Scientist: The target is an intradiol ring-cleavage dioxygenase domain-containing protein from Veronia: MKRRIFLGALGVMSLPVIWASTRKSLTPQQAEGPFYPSGNIPENSNLILNNENIMGEEMQLTGAVSDTFGRPLSNARVEIWQCDAQGIYNHQRQPGNEQFDPSFSGAGSCLTDDSGKFRFDTIYPYPYPGRPPHIHVKIWSQGKERLTTQLYLPVKSVEHFDTKPRLRLSVEKIDEKRWTSRFDFVV

The starting design is a minibinder of 69 residues: QSKVERLRELFEKLENGEGFDELLEFFREQFPNYPPFQKPYLSEKERKLLYDFFQDLRQDFEQFFAEQQ

A model of the two together, with the target as the first chain:
Amino acid sequence: MKRRIFLGALGVMSLPVIWASTRKSLTPQQAEGPFYPSGNIPENSNLILNNENIMGEEMQLTGAVSDTFGRPLSNARVEIWQCDAQGIYNHQRQPGNEQFDPSFSGAGSCLTDDSGKFRFDTIYPYPYPGRPPHIHVKIWSQGKERLTTQLYLPVKSVEHFDTKPRLRLSVEKIDEKRWTSRFDFVV
Amino acid sequence: QSKVERLRELFEKLENGEGFDELLEFFREQFPNYPPFQKPYLSEKERKLLYDFFQDLRQDFEQFFAEQQ
């Protein structure tokens, strides 16, 4: 009775139905982990420093950043960090860090464009011991941290730990040594 | 005994400050191609890095199973 009277008094506005149909769920947060770079992550979206000597398979990571209303976040800073094809992070706390692939930067960042889009040239990360293959992400907008999370890739040997379907990268193999991947963030 | 159950036992020992060498041997067997586990001689610094690494993995492992309950 009260809800029918309220809607009728406002001139048959179906605003709640229209409004509710446009909202997206926030991308879940995940732990930062111990290997977030201790220095500044340079604004370089190409993590492959030497294509000739790089270990592993190349992977392009693309996507977009938007709010819960689907509006793009332009000029947002997207940071990624990940292990190399050996499962080694470029970080002083990583055991065996002196063996990190010198052809790989291990971390990078870029700013989203006017449509909220980003792109990275990276590699398919090797499964870190005890964890599925993953990429760490941190997103900043207007000087504020909006999201810290992890994106997961399919792997057969450690799939038992992947219970986060909303954080799964969409991946496609282009050829024997190249992949594309995609993830759209809602912050 | 499954690998997950064995790992749980080893992490419980590590929480009590025990079983580092046993845990390293477990990871050497499970990840024979992971170079940081295959070093034949560990300095005190390298041993500390691995100990901290295993403690971080233990915390992730415990969080994962707490979320399943």

Where does it sit?

Colleague: Mostly on target loops. One stretch runs from Q86 through P95 into a helical turn carrying E98, another runs from Y128 to R131, and P34 and F35 lie nearby. The binder meets them with a loop, including Y34, P36 and K39, and with its third helix, whose far end reaches target F161 and K164. All the structures and outcomes we discuss are computed, and none is measured.

Scientist: How does the P36T mutant stack up against the starting design?

Colleague: Far behind it in predicted binding. Binder P36 rests against target I88, P95 and G96, and with threonine the complex has no reliable placement. Proline offers a compact nonpolar ring and restrains the backbone, so threonine may sacrifice both fit and loop shape.

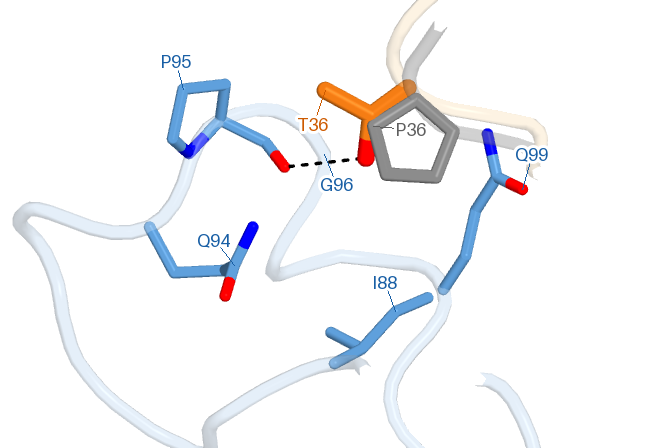
Binder P36T near target I88, P95 and G96, with the old side chain gray, the new one orange and target residues blue. The close-ups each come from a single predicted structure, whose polar contacts are dashed; a bond that most other predictions lack is treated as absent in the text.

Scientist: Is it a worse binder after L57K?

Colleague: No, it is predicted to bind far better, and this mutant becomes the current lead. In the third helix, L57 lies against target R131, whereas lysine only grazes target P34 and Y128. Further along, binder F61 leaves target F161 for P129 and G130, and binder F64 also gains G130. The benefit may come from this reseating of the helix, since the lysine itself touches so little.

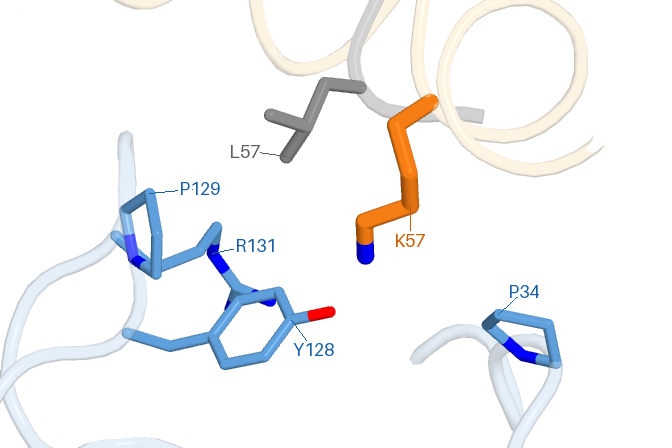
Binder L57K with target P34, Y128, P129 and R131.

Scientist: If I introduce Y34Q into the current lead, does binding go down?

Colleague: Yes, the prediction drops sharply. Y34, in the binder loop, lies against target G87 and P129 and hydrogen-bonds to Q94 and the backbone of G87. The mutant has no dependable pose. Glutamine can form hydrogen bonds, but it probably lacks the reach and flat surface to bridge these target loops.

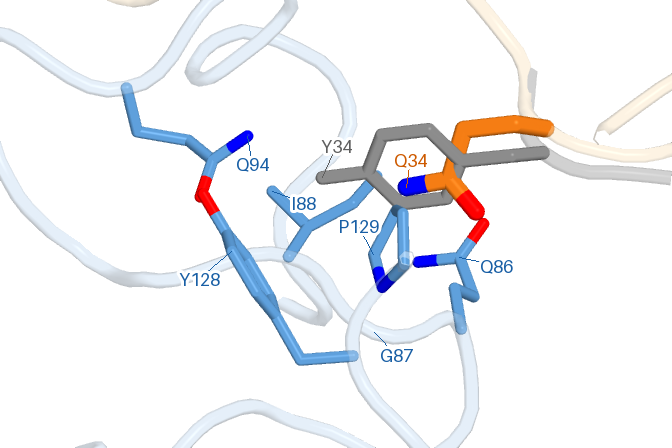
Binder Y34Q, laid onto the earlier design's pose, near target G87, Q94 and P129.

Scientist: Is binding worse or better with K39E?

Colleague: Much worse, as modelled. K39 in the binder loop forms a salt bridge with target E98. Glutamate keeps no steady contact, and the binder shifts position. Binder E46 is already close to E98, so the substitution plausibly replaces an attraction with further repulsion.

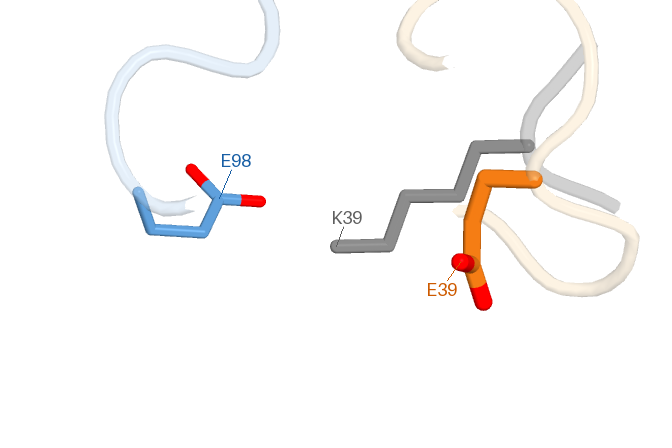
Binder K39E with target E98.

Scientist: What would you anticipate from F53I?

Colleague: A steep decline in predicted binding. F53, on the binder's third helix, contacts target P95 and Y128, and with isoleucine the placement becomes uncertain. Isoleucine is still hydrophobic, but it is shorter and branches near the backbone, so it probably cannot cover those rings as phenylalanine does.

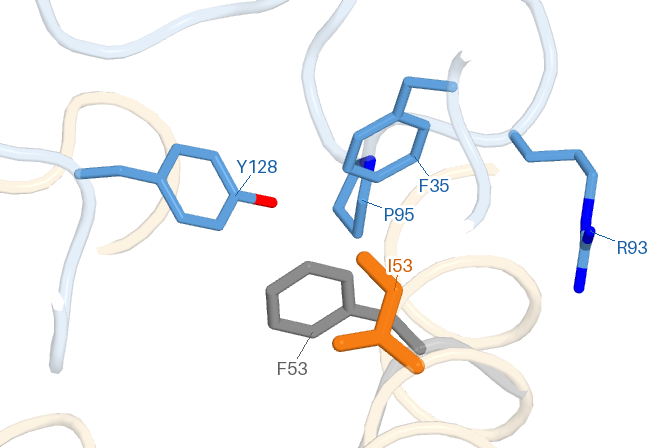
Binder F53I, laid onto the earlier design's pose, among target F35, R93, P95 and Y128.

Scientist: Following Y34H, how does the binder compare with the current lead?

Colleague: It is predicted to bind far worse, with no trustworthy pose. Histidine keeps an aromatic ring and can hydrogen-bond, but it is shorter than tyrosine. It may be unable to reach target G87 and Q94 while also resting on P129.

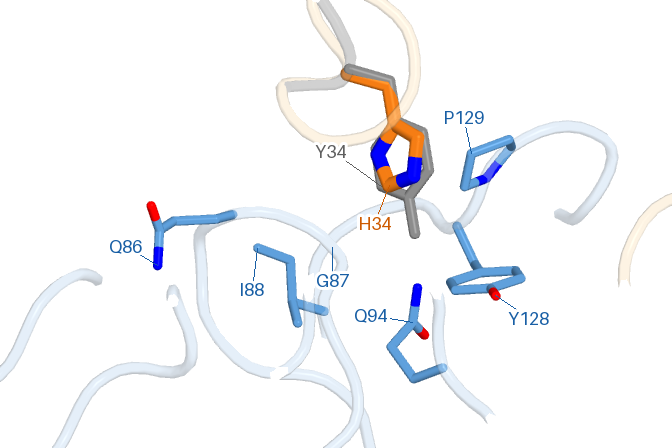
Binder Y34H near target G87, Q94, Y128 and P129.

Scientist: How does P36F stack up?

Colleague: Well behind the current lead in the predictions. Phenylalanine still contacts target P95 and G96 but loses I88. Along with the threonine result, that suggests the binder loop needs proline's particular shape or rigidity, and that a larger nonpolar surface is no substitute.

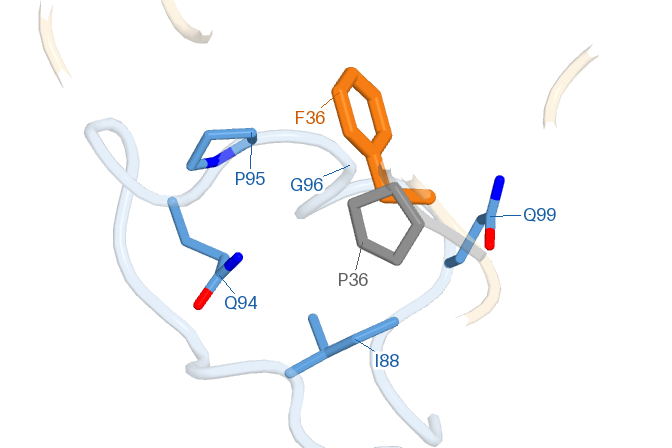
Binder P36F with target I88, P95 and G96.

Scientist: Is the binder worse after L49F?

Colleague: Yes, its computed binding is far worse. L49 in the third helix nestles against target R93 and P95, and the mutant finds no convincing placement. A rigid ring may be too bulky for the space that leucine fills.

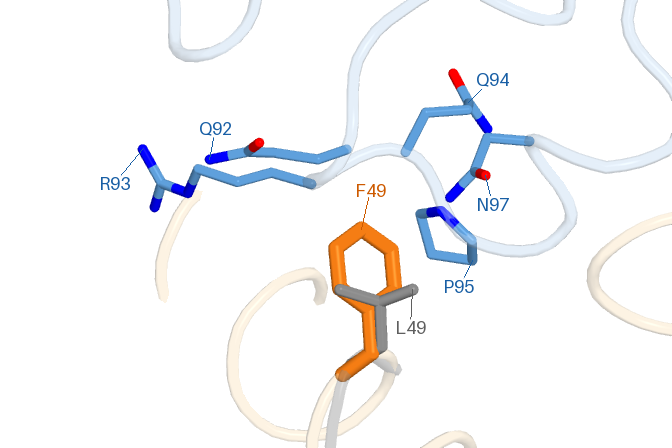
Binder L49F, laid onto the earlier design's pose, beside target R93, Q94 and P95.

Scientist: If I introduce Y34V/F61L, does binding go down?

Colleague: Yes, it is expected to fall a long way, and the pose is unreliable. Valine cannot make the side-chain hydrogen bonds of binder Y34, and leucine removes the ring that binder F61 sets on target P129 and G130. The other Y34 mutants suggest valine could be enough to explain this, but the two effects cannot be separated.

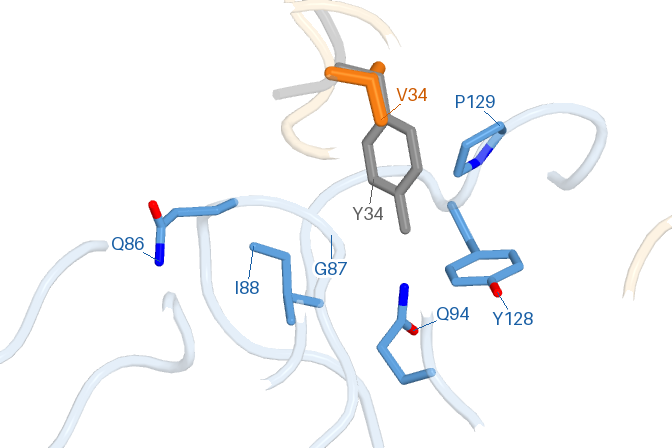
Binder Y34V from Y34V/F61L, laid onto the earlier design's pose, near target G87, Q94 and P129.

Scientist: Is binding worse or better with P40K?

Colleague: Better, by prediction, so P40K joins L57K in the current lead. Neither proline nor lysine at this binder loop position holds a steady contact with the target, so the contacts don't explain the gain. A freer backbone beside K39 or the added positive charge might help, but both are guesses.

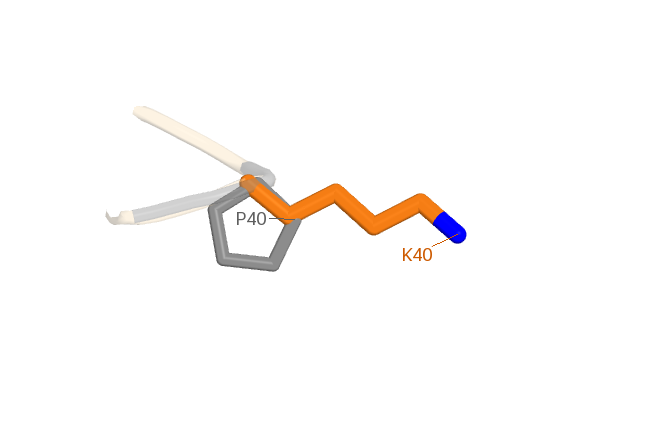
Binder P40K, with no target residue close enough to be drawn.

Scientist: What would you anticipate from Y41E/L50F?

Colleague: A predicted improvement, and both substitutions are carried into the current lead. Binder position 41, in the loop, has no lasting target contact as either residue. Position 50, in the third helix, meets target P95 before and after, while binder F31 loses a contact with target G130. An aromatic face can sit well on proline, so F50 may fit more closely, but neither substitution can be credited alone.

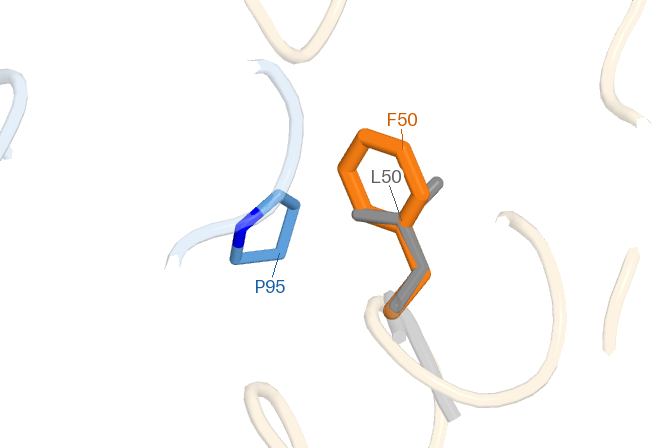
Binder L50F from Y41E/L50F, with target P95.

Scientist: Following Y34F, how does the binder compare with the current lead?

Colleague: Its modelled binding is far poorer, and no pose is secure. Binder Y34 here contacts target Q86, G87 and P129, with its hydrogen bonds to G87 and Q94 intact. Phenylalanine removes only the hydroxyl, which points to those bonds as crucial. Given the glutamine and histidine results, the site seems to need a polar group held exactly where tyrosine puts it.

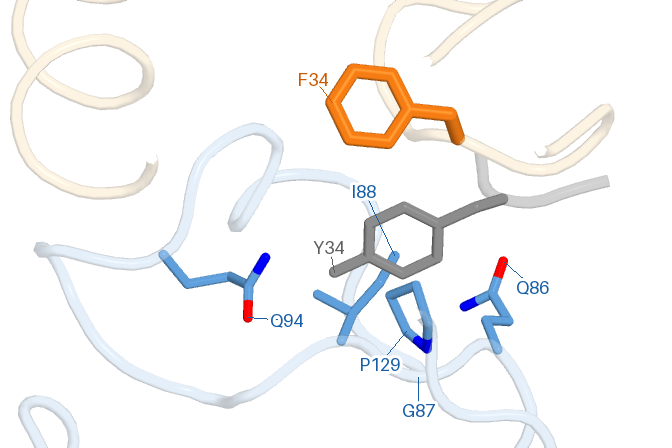
Binder Y34F, laid onto the earlier design's pose, near target Q86, G87, Q94 and P129.

Scientist: How does P36R stack up?

Colleague: Far behind the current lead, the predictions say, with no settled placement. Arginine puts a long, charged chain where proline fits against target I88, P95 and G96. Polar, aromatic and charged replacements all fare badly, which is consistent with a need for proline's compact, constrained ring.

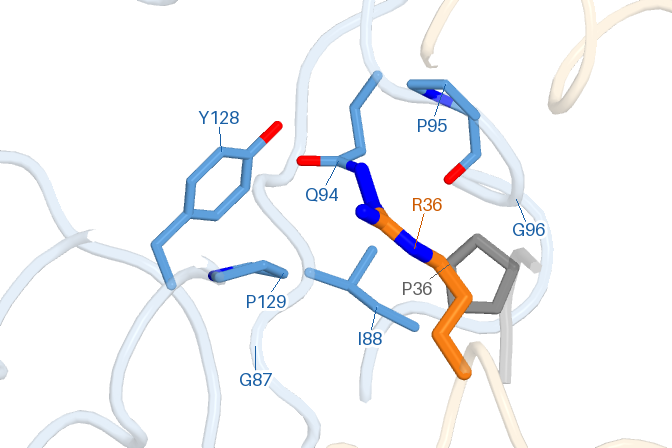
Binder P36R near target I88, P95 and G96.

Scientist: Is the binder worse after L49R/K57Y?

Colleague: Yes, it is predicted to be much worse, despite new contacts. Binder R49 keeps target R93 and P95, adds Q94, and hydrogen-bonds to N97 and the backbone of Q92. In the current lead, binder K57 hydrogen-bonds to target Y128, though it sits near the like charge of R131. Tyrosine trades that bond for packing against target P34, F35 and Y128. Placing arginine beside R93 could be costly, as could losing the lysine's bond, but neither substitution is isolated. A longer list of contacts need not mean a better fit.

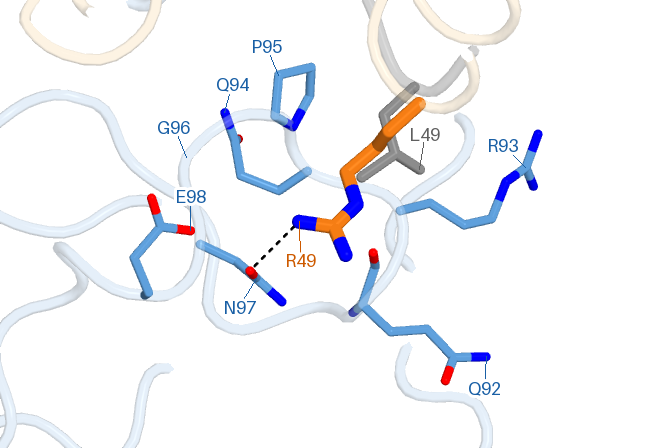
Binder L49R from L49R/K57Y, with target Q92, R93, Q94, P95 and N97.

Scientist: If I introduce D56N, does binding go down?

Colleague: Yes, computed binding drops heavily. D56 on the binder's third helix forms a salt bridge with target R93, while asparagine merely rests against target P34. The two side chains are nearly the same size, so the lost charge is the likely cause.

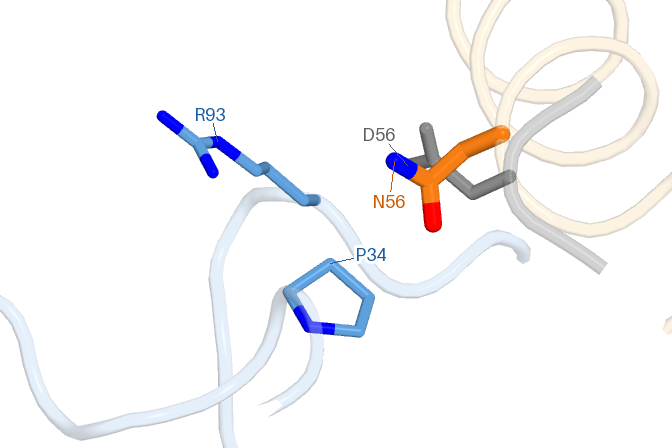
Binder D56N with target P34 and R93.

Scientist: Is binding worse or better with F64L?

Colleague: Worse in the prediction, though less severely than with D56N. F64, near the end of the third helix, lies on target G130, which leucine only brushes. Binder D60 also loses its contact with target R131. Glycine leaves the backbone exposed, and a broad ring probably covers it better and helps seat the helix.

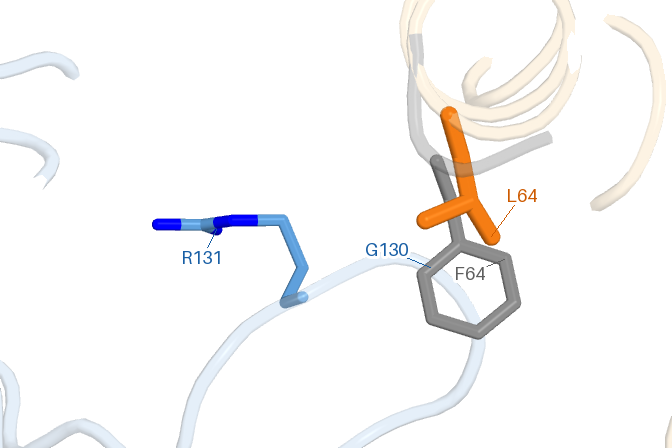
Binder F64L with target G130 and R131.

Scientist: Which design comes out best overall?

Colleague: The one carrying P40K/Y41E/L50F/L57K. It is predicted to bind far better than the starting design, and its interface is modelled with confidence. Its sequence is: QSKVERLRELFEKLENGEGFDELLEFFREQFPNYPPFQKKELSEKERKLFYDFFQDKRQDFEQFFAEQQ

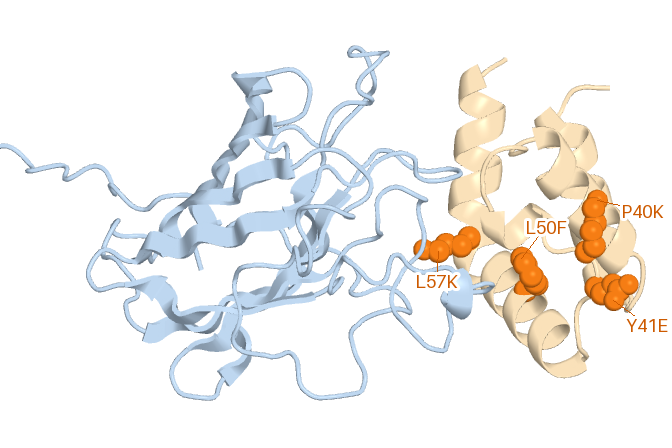
The whole final complex, with the target pale blue, the binder pale orange and the side chains that differ from the start as orange spheres.

Scientist: So what does this target want from a binder?

Colleague: In the binder loop, the predictions favor tyrosine at 34 to hydrogen-bond with target G87 and Q94, proline at 36 against I88, P95 and G96, and a positive charge at 39 for E98. On the third helix, they favor leucine at 49 and phenylalanine at 53 around target P95, a negative charge at 56 for R93, lysine over leucine at 57 beside Y128, and phenylalanine at 64 on G130. Binder F61 covers target P129 and G130, though its importance is not isolated. Lysine at 40 is favored for unclear reasons, and E41 and F50 are supported only as a pair.

The predictions argue against replacing binder Y34 or P36, even with a close relative such as phenylalanine for tyrosine. They also argue against reversing the charge at 39, neutralizing it at 56, putting a bulky ring at 49, or trading the rings at 53 and 64 for smaller aliphatic side chains.